# Designing a minibinder for a ModE family regulator

The target is a ModE family transcriptional regulator from Spirochaetales.

Target sequence: MDLKLKIYFVDEEGEKFMGAGVLWLLEGIRRHGSIRKAAKEMNLSYAKAHMMMRRLEESLGRQVLSRRKGGEAREGAVLTEYGEGFVETYLTFENEIKHFSKGSFAKFVARMDERFPE

Starting binder sequence: MRRRRRSLEDIVLDFLDRLIRAAEEDQDDADEDEIREARIEVAEELDANGYDGDDPEADEYRDARSDAIDMDGDVDLKALRRLRRRVRRRKRRR

This is the structural model for those sequences.
């Protein structure tokens, strides 16, 4: 028996704007300096990847990406200082929740075993 | 000796079969790590067979799939099965 968690943020309309997929895309952009290359790596169209980034920025009210200097490619991008901080903070938050949930789940299993010994 | 090229439909069908199987095992909810690994593998297979991230036919399948399963593994299994049938029909016409 295992606990499985999905963690994502929703806006006021209940629409997702941040979760594991957006995190993966942000990490790919950091590695490649390019939305297009990051999208390719994760089998995502450029149009969809661009929309995910716009939705994230609109929901946060802050820019997460800025234009990569020195290229002709329109999809050249780097994370802003805010974007780097957001990713780091999100990872800390996600790890805290996952860590807590493991302990809580272990207690659930132990309490069930105490109540209903085989 | 050169590797035999795989058709776009064959690559996409293998990927859809993996996603459908994963969703059926988890009652329409696919594990994030399985989805991530499957996406990496299909992207590599497409690239190895000449379908890059700007190929419009490959993008058509990517977008249709995005409507049926999101990046977090939330699945519309009926939509995935419909997409698989659509790809199978296109393969037969080619």
């Amino acid at each position: 028996m295992d606990l499985k968690l999905k963690i994502y943020f929703v806006d006021e309309e209940g629409e997702k704007f941040m979760g594991a997929g957006v995190l993966w895309l942000l990490e790919g952009i950091r590695r490649h300096g390019s939305i297009r290359k990051a999208a390719k790596e994760m089998n995502l169209s450029y149009a969809k990847a661009h929309m995910m980034m716009r939705r994230l920025e609109e929901s946060l009210g802050r820019q997460v990406l800025s234009r990569r200097k020195g290229g002709e490619a329109r999809e050249g991008a780097v994370l802003t200082e805010y974007g780097e901080g957001f990713v780091e903070t999100y990872l800390t938050f996600e790890n805290e929740i996952k860590h807590f949930s493991k302990g809580s789940f272990a207690k659930f299993v132990a309490r069930m075993d105490e109540r209903f010994p085989e | 000796m050169r590797r035999r090229r795989r058709s776009l439909e064959d690559i996409v069908l293998d990927f859809l079969d993996r996603l459908i199987r994963a969703a059926e095992e988890d009652q329409d909810d696919a594990d994030e790590d399985e989805i991530r690994e499957a996406r990496i593998e299909v992207a590599e297979e497409l690239d190895a067979n000449g379908y890059d991230g700007d190929d419009p036919e490959a993008d058509e399948y990517r977008d249709a799939r995005s409507d049926a399963i999101d990046m977090d593994g939330d699945v519309d299994l009926k939509a995935l099965r419909r997409l698989r049938r659509r790809v199978r029909r296109r393969k037969r016409r080619r």

All structures and outcomes here are computed predictions, not measurements.

## Around target W24 and N43

With the binder mutations A30R + I40T, is modelled binding tightened or loosened?

Prediction: Loosened, and greatly. Beforehand, binder loop residue A30 only grazes target K6, while I40 in helix 2 rests against target W24. The candidate has no reliable bound pose. A smaller, polar threonine may cover the tryptophan poorly, but neither mutation is tested alone.

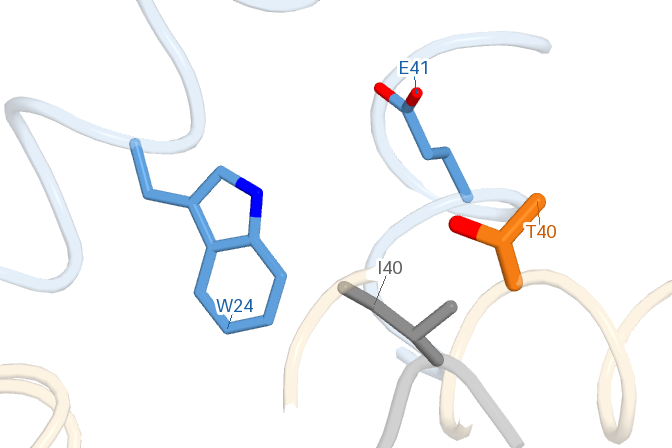
I40T beside target W24 and E41, with the old side chain gray, the new one orange and target residues blue. Dashes in these pictures mark polar contacts in a single prediction; only those that persist from model to model count as bonds in the text.

Is the R65Q variant predicted to bind the target more strongly?

Prediction: Yes, it appears to bind more strongly. In binder helix 3, R65 hydrogen-bonds to the backbone of target N43, whereas glutamine only brushes that residue. These contacts do not explain the gain. R65Q is carried forward.

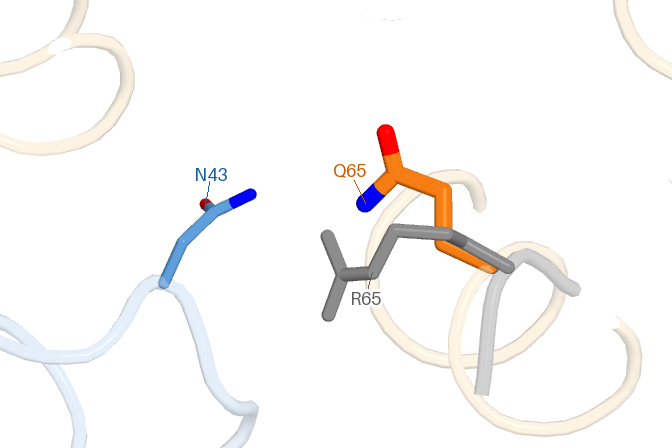
R65Q beside target N43.

Could R39F + G53D weaken the predicted interaction?

Prediction: Yes, the pair likely weakens it. In binder helix 2, R39 lies against target W24 and hydrogen-bonds to the backbones of M42 and N43. Phenylalanine cannot make those bonds and settles on M42. Binder loop residue D53 gains contact with target R36 and K40, while binder D31 loses a salt bridge to target K4. Either mutation could be responsible, and neither is kept.

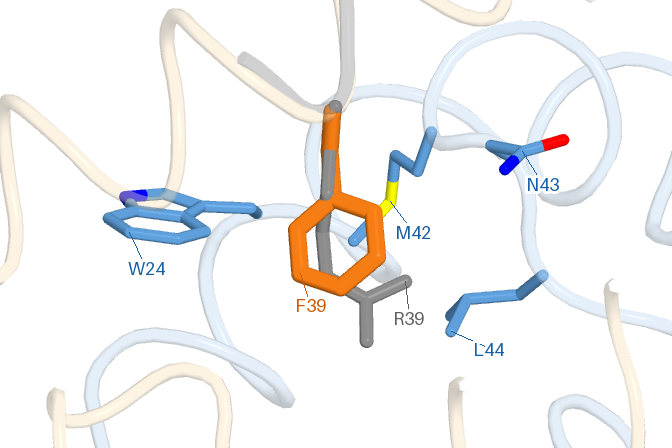
R39F with target W24, M42, N43 and L44.

Does R39I + I40W reduce the binder's predicted affinity?

Prediction: Yes, affinity seems to fall sharply. Both original residues touch target W24, and the candidate cannot be placed on the target with confidence. Isoleucine lacks arginine's hydrogen-bonding groups and tryptophan may crowd the site, though their effects cannot be separated.

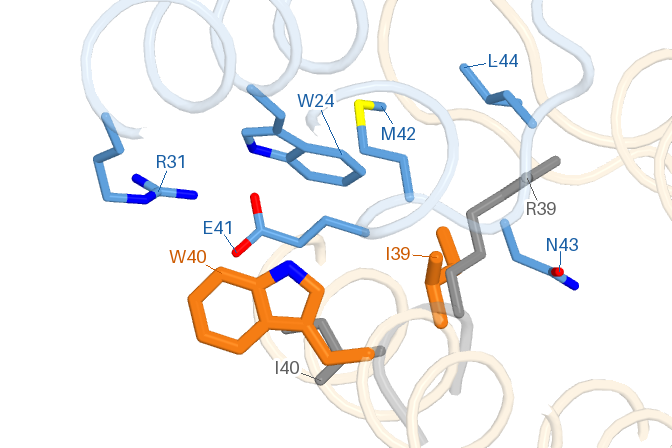
R39I + I40W near target W24, R31, E41, M42, N43 and L44.

## Near the target's lysines

With A30I, is modelled binding tightened or loosened?

Prediction: Tightened, by the look of it. Alanine and isoleucine alike only skim target K6, so direct contact offers no explanation. The branched side chain might restrict the binder loop's shape, but that is conjecture. A30I joins R65Q in the best design so far.

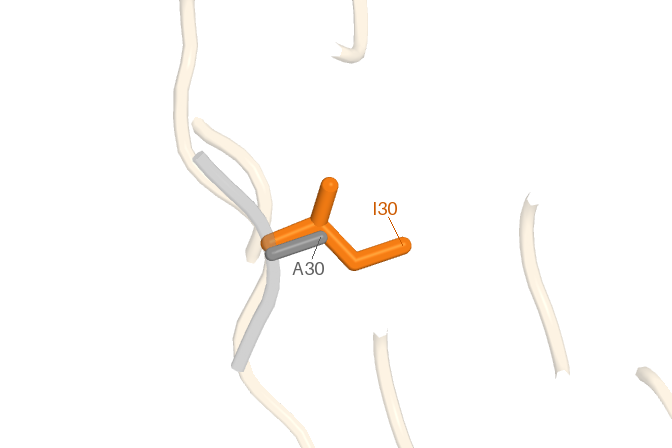
A30I, with no target residue close enough to draw.

Is the S66M variant predicted to bind more strongly?

Prediction: No, it appears comparable. This position in binder helix 3 trades contact with target K48 for contact with L44. Among other shifts, binder D29 gains a salt bridge to target K4, and binder R39 loses its hydrogen bond to target M42. Gains and losses may cancel, and serine stays.

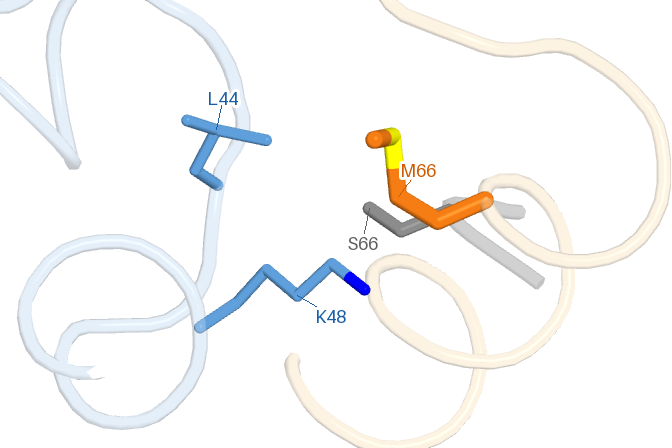
S66M with target L44 and K48.

Could D74M weaken the computed interaction?

Prediction: Unlikely; it should stay similar. Binder loop residue D74 forms salt bridges with target K6 and K16, which methionine hardly touches. Meanwhile, the backbone of binder I30 gains a hydrogen bond to K6, possibly offsetting the lost charge pairing. The mutation is not kept.

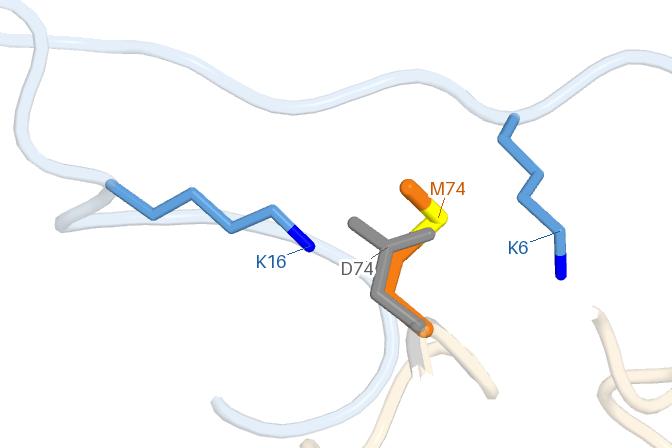
D74M with target K6 and K16.

Does D52E reduce the binder's expected affinity?

Prediction: No, affinity seems steady. Binder loop residue D52 makes only glancing contact with target K40, and glutamate finds no lasting partner. With the charge preserved at a marginal position, there is probably little to lose. D52 remains.

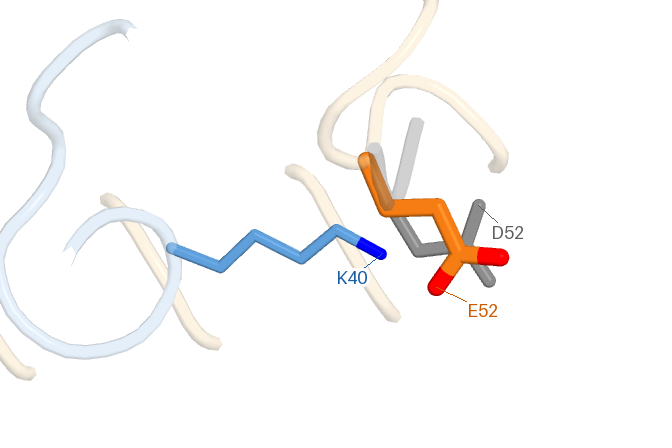
D52E near target K40.

With D72R, is modelled binding tightened or loosened?

Prediction: Loosened, it seems. Binder loop residue D72 forms a salt bridge with target K16, hydrogen-bonds to the backbone of target A20, and uses its own backbone to bond with target K6. Arginine instead lies against target Y8 and K16, bringing like charges together. Exchanging attraction for repulsion plausibly explains the decline, although binder R62 and S66 also lose contacts.

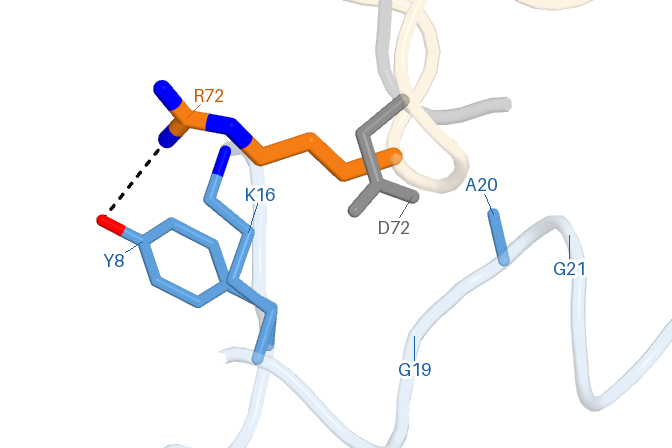
D72R among target Y8, K16, G19, A20 and G21.

## Target K40, K6 and their surroundings

Is the A43Y variant predicted to bind more strongly?

Prediction: No, it appears to bind far more weakly. In binder helix 2, the small A43 fits against target E41 and N43, whereas tyrosine meets K40 and E41. New hydrogen bonds form elsewhere, but binder R39 loses its bond to target N43, and binder M71 leaves target G21 and W24. The bulky ring probably forces a poorer overall fit.

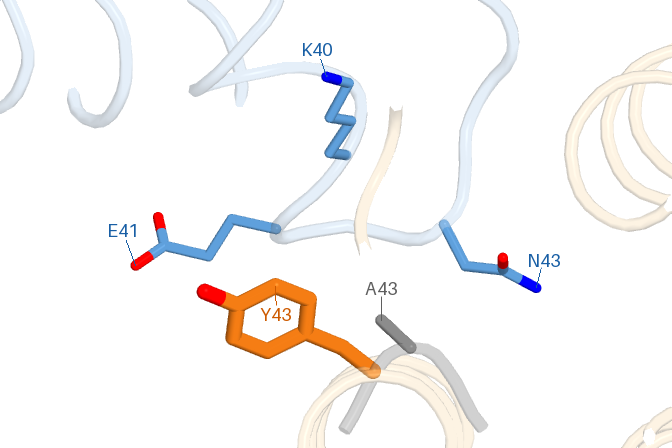
A43Y with target K40, E41 and N43.

Could G53E weaken the predicted interaction?

Prediction: Unlikely; it should stay about the same. The binder's loop glycine scarcely reaches target R36 and K40. Glutamate contacts both and forms a salt bridge with K40. The cost of shedding water and ordering flexible side chains may cancel that attraction. Glycine is retained.

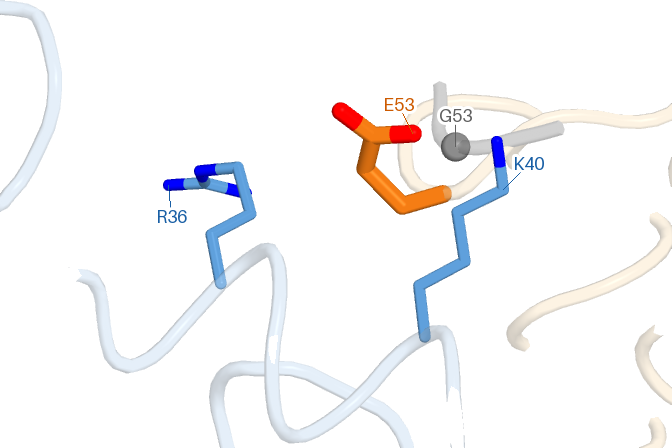
G53E with target R36 and K40.

Does D29E reduce the binder's computed affinity?

Prediction: No, affinity seems unchanged. Either acid in this binder loop forms a salt bridge with target K6. The longer glutamate also rests against the lysine, apparently adding little, so D29 stays.

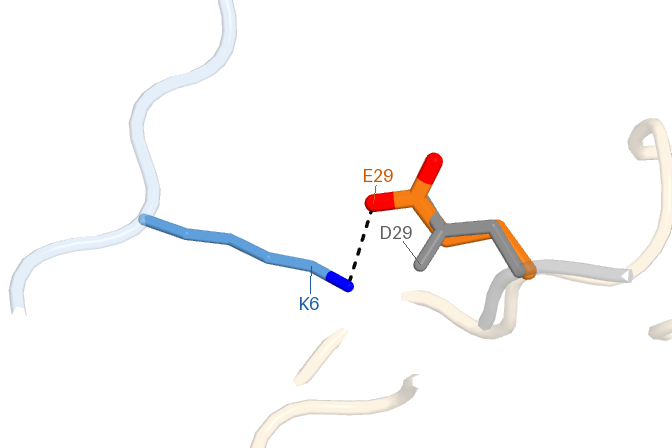
D29E beside target K6.

## The W24 patch and the K6–K16 pair

With E32W + R39Q, is modelled binding tightened or loosened?

Prediction: Loosened, by the look of it. In binder helix 2, E32 touches target A20, and tryptophan extends that contact to G21 and W24. Binder Q39 still meets target W24 and hydrogen-bonds to N43, but lacks arginine's bonds to the target backbone. Among other rearrangements, binder M71 loses target W24. The new ring may displace it, though neither mutation is isolated.

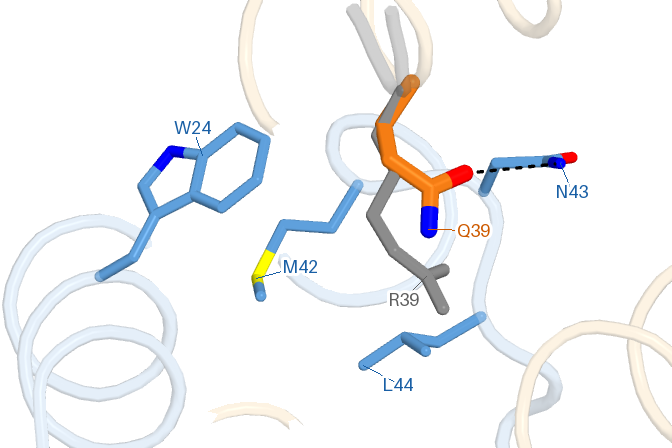
R39Q with target W24, M42, N43 and L44.

Is the R39A + L46M variant predicted to bind more strongly?

Prediction: No, it appears to bind more weakly. Alanine hardly reaches R39's target partners, W24, M42 and N43, and binder A43 also loses contact with N43. Further along binder helix 2, position 46 only grazes N43 with either side chain. Shortening R39 is therefore the likelier cause, but an unproven one.

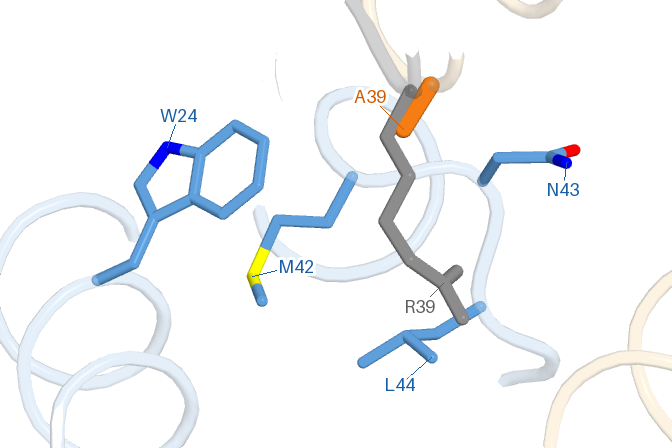
R39A with target W24, M42, N43 and L44.

Could D74S weaken the computed interaction?

Prediction: Yes, it likely weakens it greatly. Serine gives up the salt bridges to target K6 and K16, but so does the tolerated methionine, so lost charge alone is not the explanation. Here binder M71 also shifts its packing from target G21 and W24 to F17 and M52, and binder D72 loses its backbone bond to K6. This wider disturbance of the loop may make the difference.

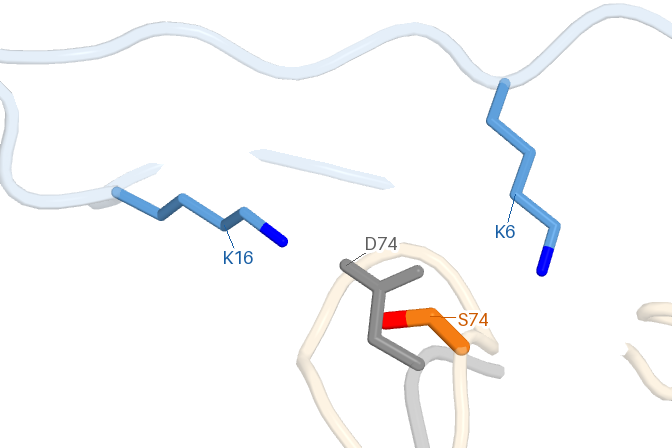
D74S with target K6 and K16.

## Target M42 to S45 and the periphery

Does D10S + D59N reduce the binder's predicted affinity?

Prediction: No, affinity seems to increase. Position 10 in binder helix 1 has no persistent target contact before or after. In helix 3, N59 sits against target S45, which D59 only brushes in the preceding design, and binder D72 gains a hydrogen bond to the backbone of target G21. A neutral amide may suit S45 better, but both mutations remove negative charge and either could matter. Both are carried forward.

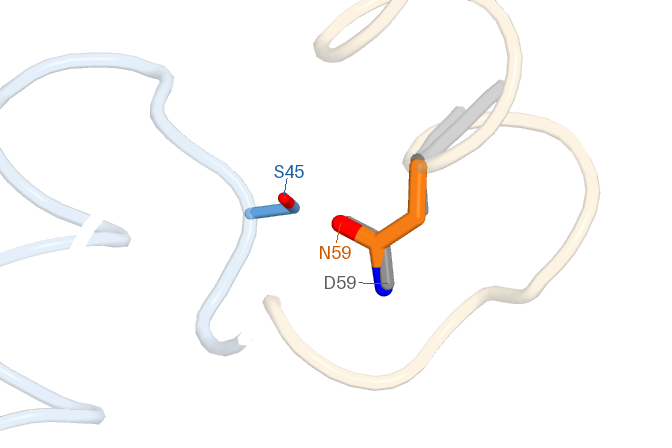
D59N beside target S45.

With R62H, is modelled binding tightened or loosened?

Prediction: Loosened by a wide margin. In binder helix 3, R62 stretches along target N43, L44 and S45. Histidine keeps the contact and hydrogen bond with N43 but misses the other two, suggesting that arginine's reach matters. Binder A43 also loses target E41, and binder D72 loses its bond to target G21.

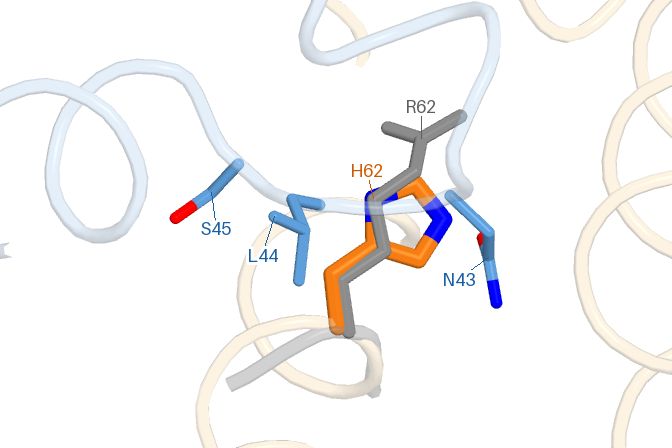
R62H with target N43, L44 and S45.

Is the E37D variant predicted to bind more strongly?

Prediction: No, it appears comparable. Neither acid at this position in binder helix 2 makes sustained contact with the target, so shortening it presumably leaves the interface alone. E37 stays.

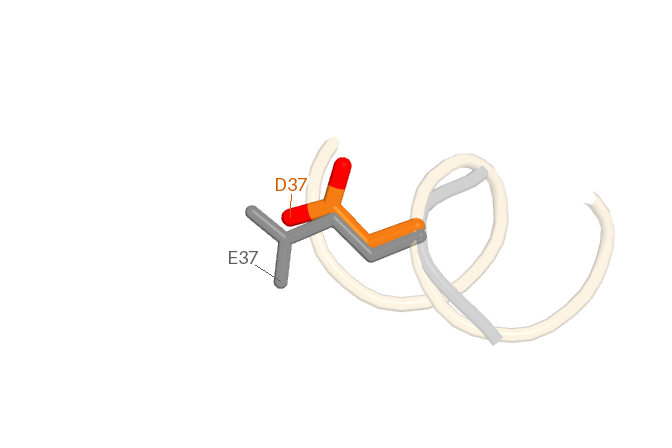
E37D, with no target residue near enough to show.

Could R39F + V42T weaken the predicted interaction?

Prediction: Unlikely; it should stay similar to the best design so far. Phenylalanine again forfeits R39's hydrogen bonds, but this time touches target W24 as well as M42. In the same binder helix, threonine has less contact with target N43 than V42 does. Elsewhere, binder D72 loses hydrogen bonds while binder D67 gains a salt bridge to target K48. That bridge and the retained W24 contact may compensate. Neither mutation is kept.

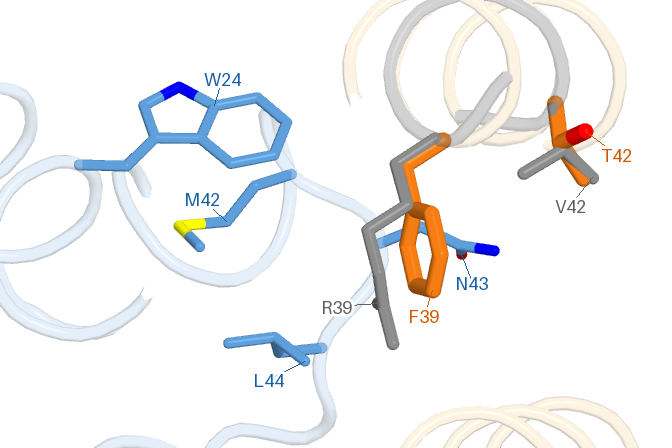
R39F + V42T with target W24, M42, N43 and L44.

## The whole interface

The best design overall carries D10S + A30I + D59N + R65Q. It is predicted to bind far better than the start, with a confidently modelled interface.

Final binder sequence: MRRRRRSLESIVLDFLDRLIRAAEEDQDDIDEDEIREARIEVAEELDANGYDGDDPEANEYRDAQSDAIDMDGDVDLKALRRLRRRVRRRKRRR

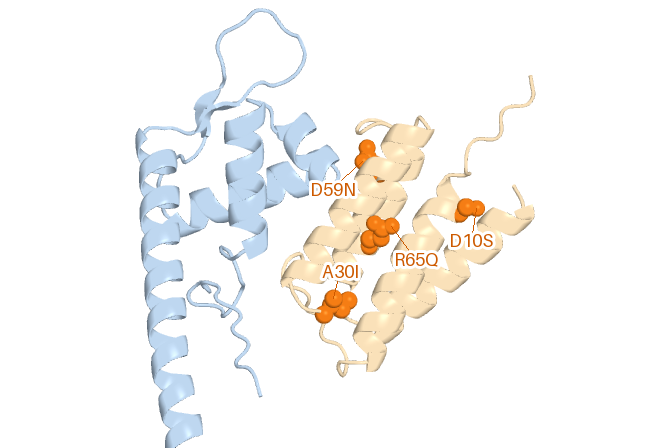
The final complex, with the target pale blue, the binder pale orange and side chains that differ from the start as orange spheres.

The predictions favor covering target W24 with nonpolar surface, supplied here by binder I40, M71 and the long side chains of binder R36 and R39. Arginine is the safest choice at 39, where it also bonds to the target backbone, although phenylalanine is tolerated in one pairing.

Along target E41 to S45, they favor a small residue at binder position 43, a long arginine at 62 and glutamine at 65. Asparagine at 59 is favored in combination with serine at 10. Near target K6, isoleucine at binder position 30 helps for reasons the contacts leave open.

Acidic binder residues meet the target's positive charges: D29 pairs with K4 and K6, D47 with K40, D54 with target R36, D70 and D72 with K16, and D74 with K6 and K16. An extra salt bridge from position 53 brings no predicted gain.

On the binder, the predictions argue against a bulky ring at 43, a shorter side chain such as histidine at 62, a positive charge at 72, serine at 74, and changes that pull side chains away from target W24.